The target was a helix-turn-helix transcriptional regulator from a cyanobacterium, a member of a class of proteins that generally bind DNA. The binder was an antibody Fv, with residues numbered sequentially along each chain.

Target: MVEIAKVINISPTYFASLFKRATGISPHQYVIKQRVERAKMLLSKTDLAIANIALELGFSSQSHLTQQFKRFTGMTPKQVRPSS
Starting design, VH and VL: VH: QVQLQQPGAELVKPGASVKLSCKASGYTFTKYYLNWVKQRPGQGLEWIGNIDPSDDDTNYNEKFKRKATLTVDTSSSTAYMQLSSLTSDDSAVYYCVRLLGGEPGFSYWGQGTLVTVSA VL: DIVMTQAAPSVSVTPGESVSISCRSSKSLLSAHGDIQLYWFLQRPGQSPQLLIYRASNRASGVPDRFSGSGSGTAFTLRISRVEAEDVGVYYCLQRLESPKTFGAGTKLELK

Computed backbone of the complex, before any changes:
Amino acid sequence: MVEIAKVINISPTYFASLFKRATGISPHQYVIKQRVERAKMLLSKTDLAIANIALELGFSSQSHLTQQFKRFTGMTPKQVRPSS
Amino acid sequence: QVQLQQPGAELVKPGASVKLSCKASGYTFTKYYLNWVKQRPGQGLEWIGNIDPSDDDTNYNEKFKRKATLTVDTSSSTAYMQLSSLTSDDSAVYYCVRLLGGEPGFSYWGQGTLVTVSA
Amino acid sequence: DIVMTQAAPSVSVTPGESVSISCRSSKSLLSAHGDIQLYWFLQRPGQSPQLLIYRASNRASGVPDRFSGSGSGTAFTLRISRVEAEDVGVYYCLQRLESPKTFGAGTKLELK
């Protein structure tokens, strides 16, 4: 798979700087944000246990998912899913 | 194949307690919430509550919070609901349910346990 | 609690014809993520309920295409075309937006 930095022949560090200036967050934080968005979808569409959602989306733990989810949404996964 | 196995019937006396079982098979027990639903004879469905088998997180319908206690035994993949202080209003069929799955939406219901409260 | 109302306790239909079953909620069932948290179940005589429709309009696995769900906000409809004998039973709507989950009282489908 060809990365954008390799295609345009620039360093990964420089690409990260351009990305952050354009979007307001680092590429790493953008990936975490995308995982949180997928977690919202799974909370809405399924009765998957929250620990299993964390595992499937690549969070290191349910606590890690909860921390990041709260940071990006202002609420915990359990608060968003009272009807689970 | 997913199965939720429940005893067919329980006959109990007023004032007593009963502990209903639900043996899960065919999936990873800790992966999904398990729900309990009440159906009185000839009547509709009421959600009692659910439990997350991975951490024992429980959510109750307030109507049942003093009536029902949900637990699990992950070593045997079995869920339990204890009903306390039984009255004739508790005579019903009780289902354990994996109510919602992932895509494409599946729902798995036990066969139900008929609880009869009789003097 | 969100109240789910199925105004018709029963409907009668001639085999081969179509019928609609209505369900209303006391508040919008649209979640923050854009999902409508409305579900339809069928309970045939002597059986456990089975899922027919999830998130208002999606057929569950194995459900014939003559079953369709529609609606948004607070008003929802289950349509059954070309009704067959195996469609007899009680139809329930369920909301999953807020705890406690609540069912409608049910609508019994009978054949003429």

In the starting design, VH lay over the target loop T46 to A49 and reached the target's C-terminal tail. VH K31 packed against L48 and N52 and paired its charge with E56, while VH Y32 covered L48. VH Y33 packed on D47, L48, A49 and S84, and its backbone hydrogen-bonded to that of D47. VH D57 formed a salt bridge with K78. VL held the end of the neighboring helix and the tail: VL D35 paired with K45, VL Q37 hydrogen-bonded to S44, and VL R96 reached the backbone of L43, S44 and T46 as well as the charge of D47. VL S99 and K101 met the tail at S83 and S84. All structures and outcomes here were computed by a structure prediction model, not measured in an assay, so whether any of these designs binds is unknown.

The design with VL D35->L + R96->K was predicted to destabilize the complex, and the starting design remained the best design so far. VL D35 had hydrogen-bonded to S44 and paired with K45; VL R96 had hydrogen-bonded to the backbone of L43, S44 and T46 and paired with D47. Neither new side chain was placed confidently. Leucine cannot replace the charge of aspartate beside a lysine, which probably contributed, but the two changes were not separated.

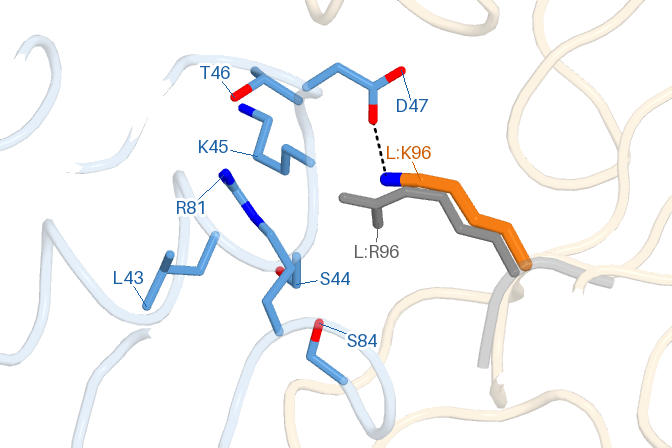
Close-up of VL R96->K with target residues L43, S44, K45, T46, D47, R81 and S84; the old side chain is gray, the new one orange and the target blue. Throughout, dashed lines are the polar contacts of just the one model drawn; only those that persist from model to model count as bonds in the text.

VH Y32->F + G105->S was predicted to stabilize the complex, and this design became the best so far. Residue 32 packed on L48 both before and after the change, and residue 105 had no steady contact with the target in either form. Phenylalanine lacks tyrosine's hydroxyl and so may suit a leucine neighbor slightly better, but the contacts did not show which change mattered.

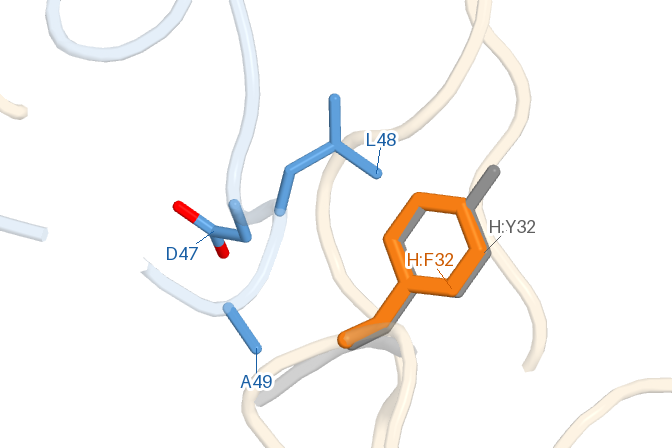
Close-up of VH Y32->F with target residues D47, L48 and A49.

With VL R55->K + S99->L, a large predicted loss followed, and the design was set aside. VL R55 had packed along K45 despite their like charges, and VL S99 had only grazed P82 and S83. The model placed neither replacement with confidence, so the contacts could not explain the result. Lysine kept the positive charge at position 55, so charge alone is an unlikely explanation there.

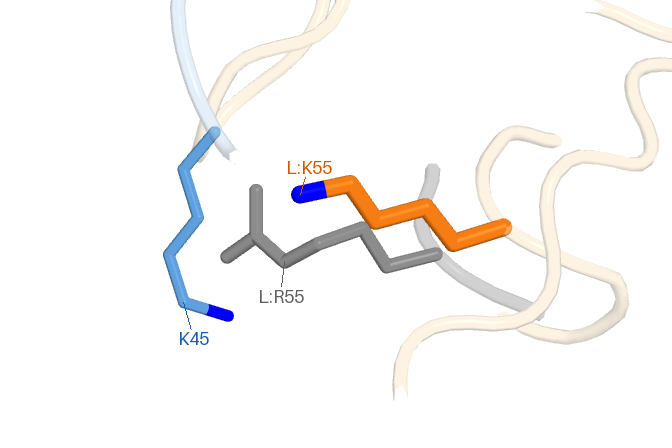
Close-up of VL R55->K with target residue K45.

The next design, VH Y33->L + VL S99->Y, brought a predicted gain and was carried forward as the best design so far. VH L33 kept the backbone hydrogen bond to D47 and its packing there, but gave up tyrosine's contact with A49. VL Y99 touched P82 only lightly, much as serine had. Elsewhere, VH L100 came to pack on T46. These small shifts did not clearly account for the gain, which belongs to the pair.

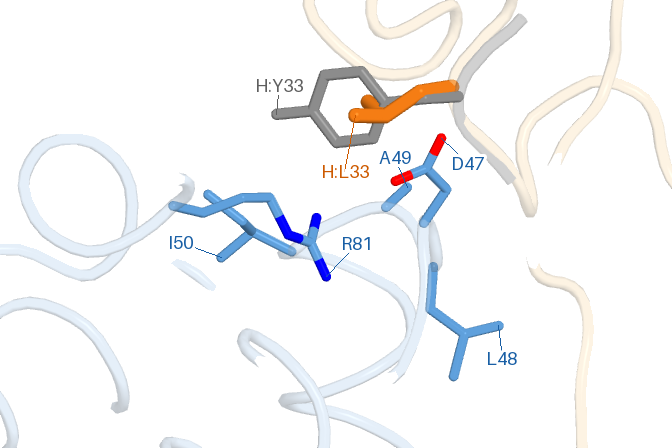
Close-up of VH Y33->L with target residues D47, L48, A49, I50 and R81.

VH D57->E + VL E98->N was predicted to destabilize the complex, leaving the best design so far unchanged. VH D57 had both packed on K78 and formed a salt bridge with it; the longer glutamate kept the salt bridge but lost the packing. VL residue 98 stayed at the margin of P82 and S83 either way. The lost packing on K78 may have contributed, though VL E98->N could have done so too.

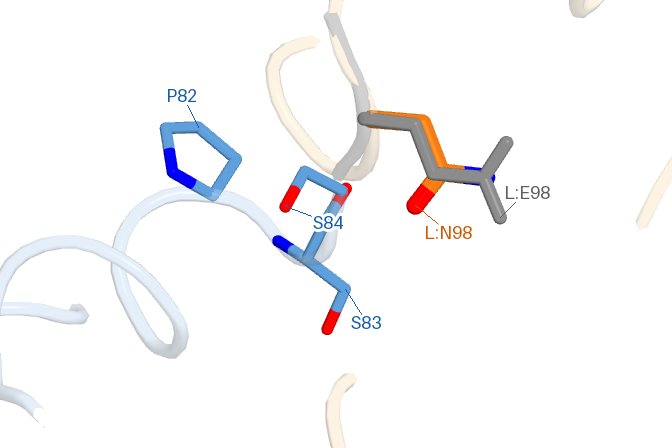
Close-up of VL E98->N with target residues P82, S83 and S84.

VH S54->G, made alone, was predicted to stabilize the complex and gave a new best design so far. The serine had made only slight contact with A49 and A51, and the glycine made no steady contact. Around it, VH D52 gained a side-chain hydrogen bond to the backbone of I50, and the backbone hydrogen bond to D47 passed from VH L100 to VH G101. VH N35 lost its hydrogen bond to D47, and VH L100 its packing on T46. Removing a side chain that contributed little may have let the loop settle more favorably.

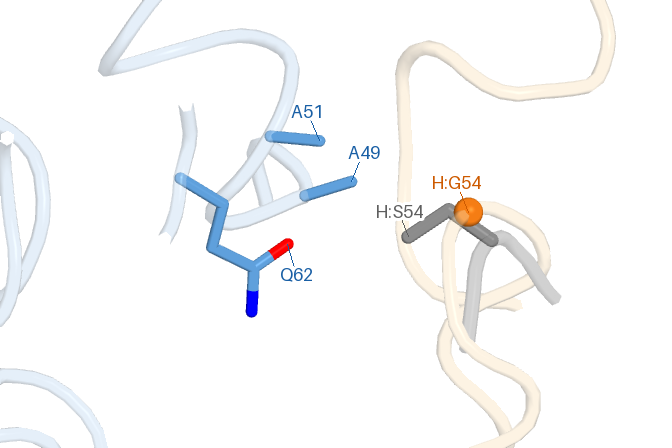
Close-up of VH S54->G with target residues A49, A51 and Q62.

VL L97->T + Y99->T gave a further predicted gain, and this design became the best so far. Residue 97 remained at the edge of P82 and S83. At position 99, tyrosine's packing on P82 and S83 gave way to a hydrogen bond from threonine to S83. VH N59 now packed on S84 and VL Q37 on P82, while VL K101 lost its salt bridge with D47. A small polar residue probably suits the serine-bearing tail, but the gain cannot be assigned to either change.

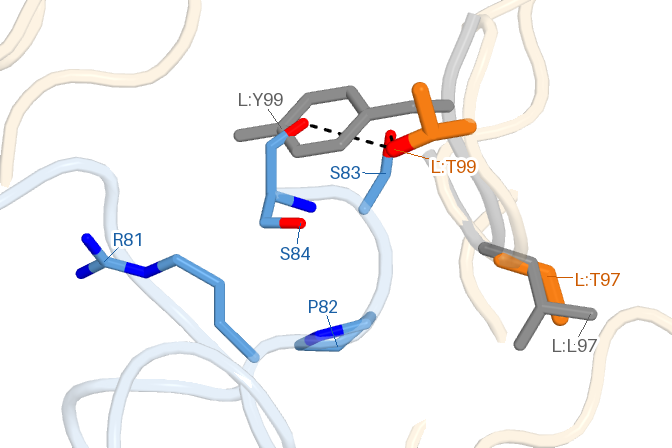
Close-up of VL L97->T and Y99->T with target residues R81, P82, S83 and S84.

For VH E103->Q + VL R55->K, the model predicted a large loss, and the design was not kept. VH E103 had sat lightly against K45 and T46. VL R55 had packed on K45 and, through its side chain, hydrogen-bonded to the K45 backbone. Neither replacement had a trustworthy position. Glutamine removes a negative charge near K45, which may have hurt, but the two changes came together.

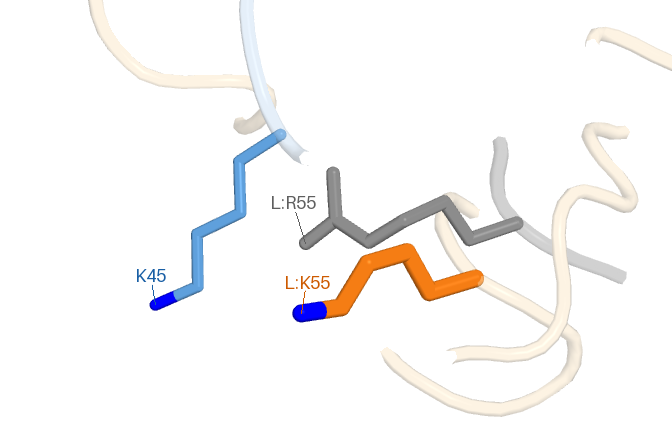
Close-up of VL R55->K with target residue K45.

VH G102->I, tested alone, left predicted stability essentially unchanged, and the best design so far stayed in place. Glycine had only brushed K45 and T46, whereas isoleucine packed on L48. VH N35 regained its hydrogen bond to D47, and VH L100 again packed on T46 and took back the backbone hydrogen bond to D47 from VH G101. VL R55, however, lost its hydrogen bond to the K45 backbone. The new nonpolar contact was probably offset by losses such as this one.

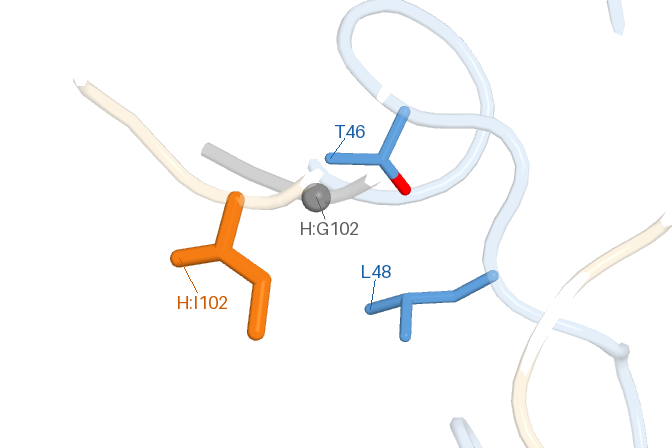
Close-up of VH G102->I with target residues T46 and L48.

VH L33->V + E103->T produced a large predicted loss and was not carried forward. Valine kept the backbone hydrogen bond and packing at D47 but lost leucine's contact with R81. Threonine still lay near T46 but no longer near K45. Contacts also disappeared elsewhere: VH N59 with S84, the VH G101 backbone with D47, and the VL K101 side chain with the S83 backbone. Valine's smaller side chain and the loss of glutamate's charge are both plausible contributors, and this design cannot separate them.

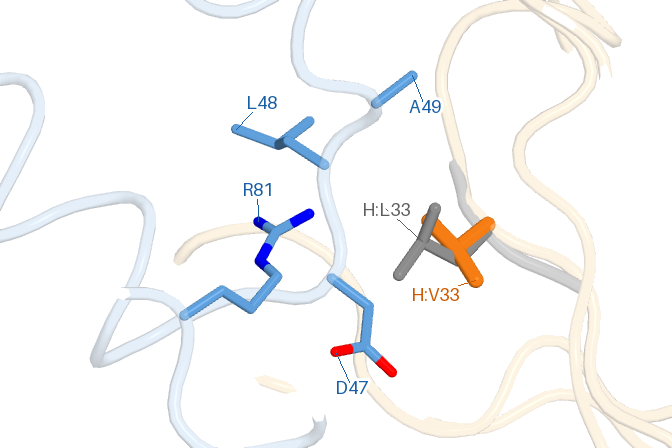
Close-up of VH L33->V with target residues D47, L48, A49 and R81.

A large predicted loss also came with VH G102->D + VL K101->H, so the best design so far was retained. VL K101 had packed on S83 and hydrogen-bonded to both its side chain and its backbone; histidine only skimmed P82. VH D102 lay close to L48 without packing firmly. VL T99 gained packing on S83, but VH N59, VH G101 and VL Q37 each lost a contact. An aspartate beside a leucine is a poor match in polarity, and the lost lysine contacts may also have mattered.

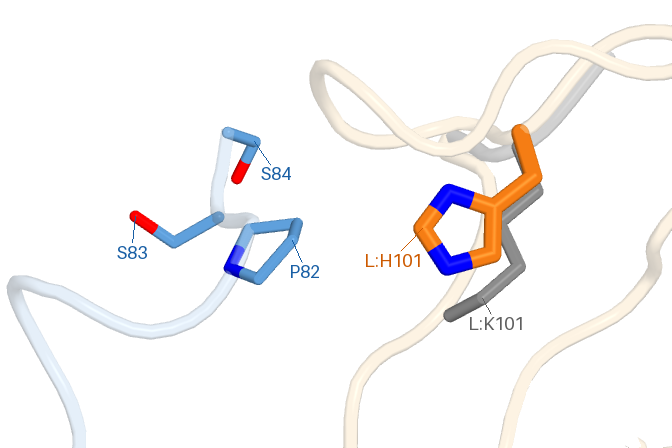
Close-up of VL K101->H with target residues P82, S83 and S84.

VL R96->I was tested alone and was predicted to destabilize the complex by a large margin; it was not kept. The arginine side chain had hydrogen-bonded to the backbone of L43, S44 and T46, paired with D47 and packed on P82, while its backbone hydrogen-bonded to that of S83. Isoleucine could not be placed confidently. Its side chain has neither charge nor hydrogen-bonding groups, so it cannot replace arginine's polar contacts, the likely source of the loss.

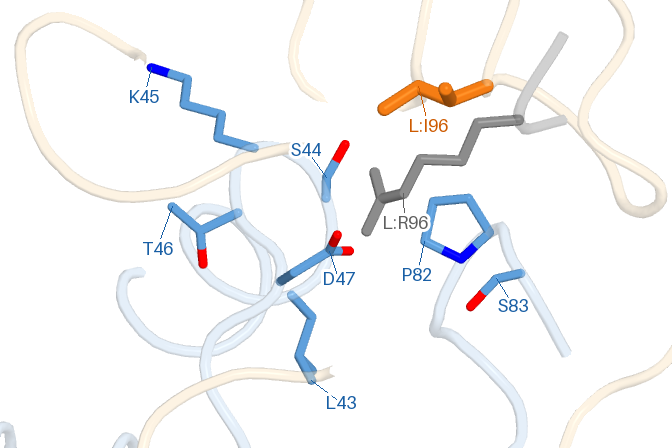
Close-up of VL R96->I with target residues L43, S44, K45, T46, D47, P82 and S83.

VH D55->K + VL T99->D was likewise predicted to be strongly destabilizing and was dropped. VH D55 had hydrogen-bonded to Q62, whereas lysine only packed against it. VL T99 had hydrogen-bonded to S83, whereas aspartate packed on P82. VH D52 also lost its contacts with A49 and the I50 backbone. The loss of hydrogen bonds on both chains fits the result, though the share of each change is unknown.

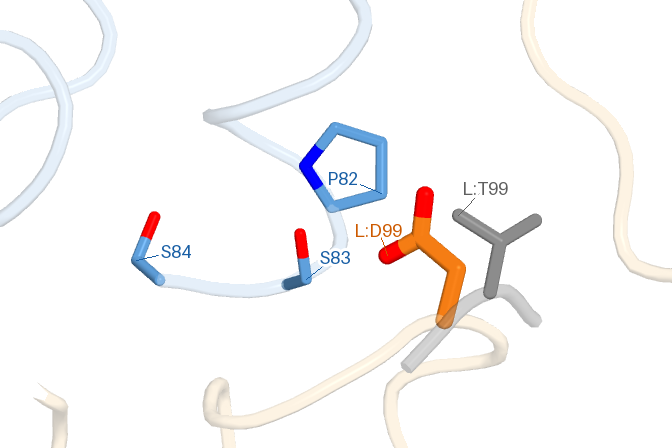
Close-up of VL T99->D with target residues P82, S83 and S84.

VH F32->Y + VL Q37->L brought a large predicted loss, and the best design so far stood. Residue 32 packed on L48 as either phenylalanine or tyrosine. VL Q37 had hydrogen-bonded to the side chain and backbone of S44 and packed on P82, but leucine merely grazed S44. VL H33, R55 and T99 each lost a contact too. Leucine's inability to hydrogen-bond to S44 is the clearest likely cause, although the tyrosine cannot be excluded.

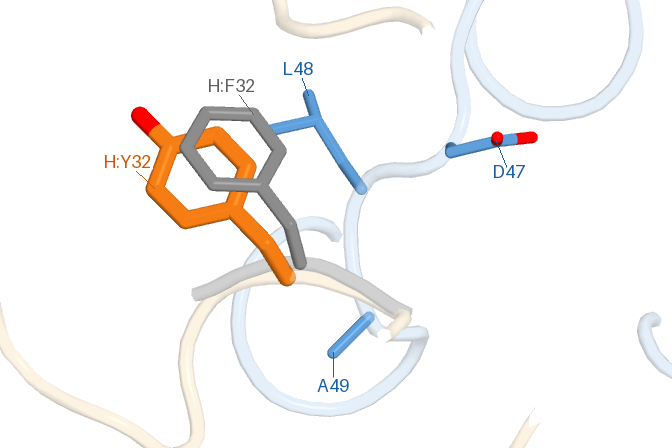
Close-up of VH F32->Y with target residues D47, L48 and A49.

VL R55->E, made alone, was predicted to destabilize the complex strongly and was not adopted. Glutamate formed a salt bridge with K45, replacing a like-charged neighbor with an opposite one. Yet arginine's packing on K45 and its hydrogen bond to the K45 backbone were gone, as were contacts made by VH G101, VL Q37 and VL T99. The new charge pair evidently did not make up for these losses in the model.

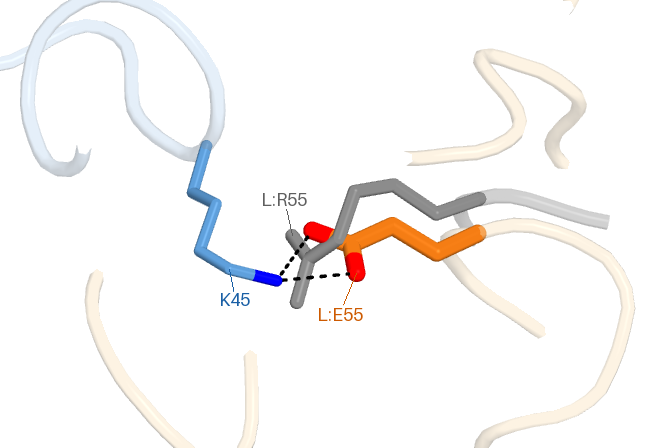
Close-up of VL R55->E with target residue K45.

The overall best was therefore the design that joined VL L97->T + Y99->T to the changes kept before it. Relative to the start it carried VH Y32->F, Y33->L, S54->G and G105->S, with VL L97->T and S99->T, and its predicted gain over the starting design was large.

Final design, VH and VL: VH: QVQLQQPGAELVKPGASVKLSCKASGYTFTKFLLNWVKQRPGQGLEWIGNIDPGDDDTNYNEKFKRKATLTVDTSSSTAYMQLSSLTSDDSAVYYCVRLLGGEPSFSYWGQGTLVTVSA VL: DIVMTQAAPSVSVTPGESVSISCRSSKSLLSAHGDIQLYWFLQRPGQSPQLLIYRASNRASGVPDRFSGSGSGTAFTLRISRVEAEDVGVYYCLQRTETPKTFGAGTKLELK

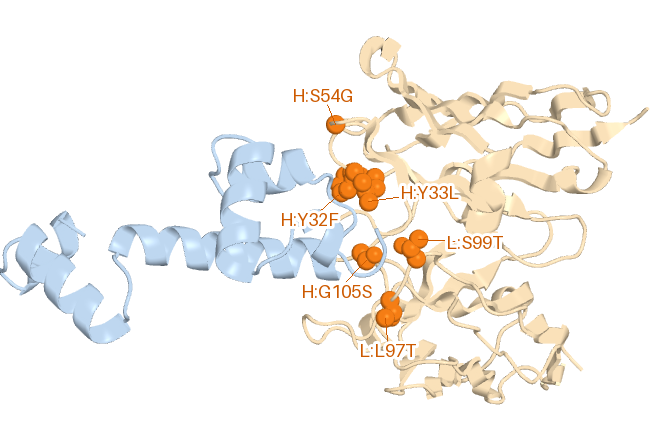
The whole final complex, with the target in pale blue, the binder in pale orange and the side chains that differ from the start as orange spheres.

Taken together, the predictions favored a binder that matches this target's charges and hydrogen-bonds to its exposed backbone. The firmest lessons came from changes made alone. VL 96 called for arginine, which served the L43 to T46 backbone and D47 together; isoleucine there was strongly disfavored. VL 55 also favored arginine: glutamate failed alone despite its salt bridge with K45, and lysine appeared in two strongly disfavored pairs. VH 54 favored glycine over serine, and VH 102 tolerated isoleucine without benefit, while aspartate there was disfavored in a pair.

Other lessons are less certain because changes came together. Next to L48, phenylalanine at VH 32 was in the best design, and leucine at VH 33 was favored over valine within pairs. Near the tail at S83, threonine at VL 99 and lysine at VL 101 were the favored choices. Acidic residues at VL 35 and VH 57 suited K45 and K78, VH E103 was best left acidic near K45, and VL Q37 was best left able to hydrogen-bond to S44. The predictions advise against nonpolar replacements at VL 35, 37 and 96, and against assuming that a residue of like charge, or a new salt bridge, can stand in for a well-placed arginine.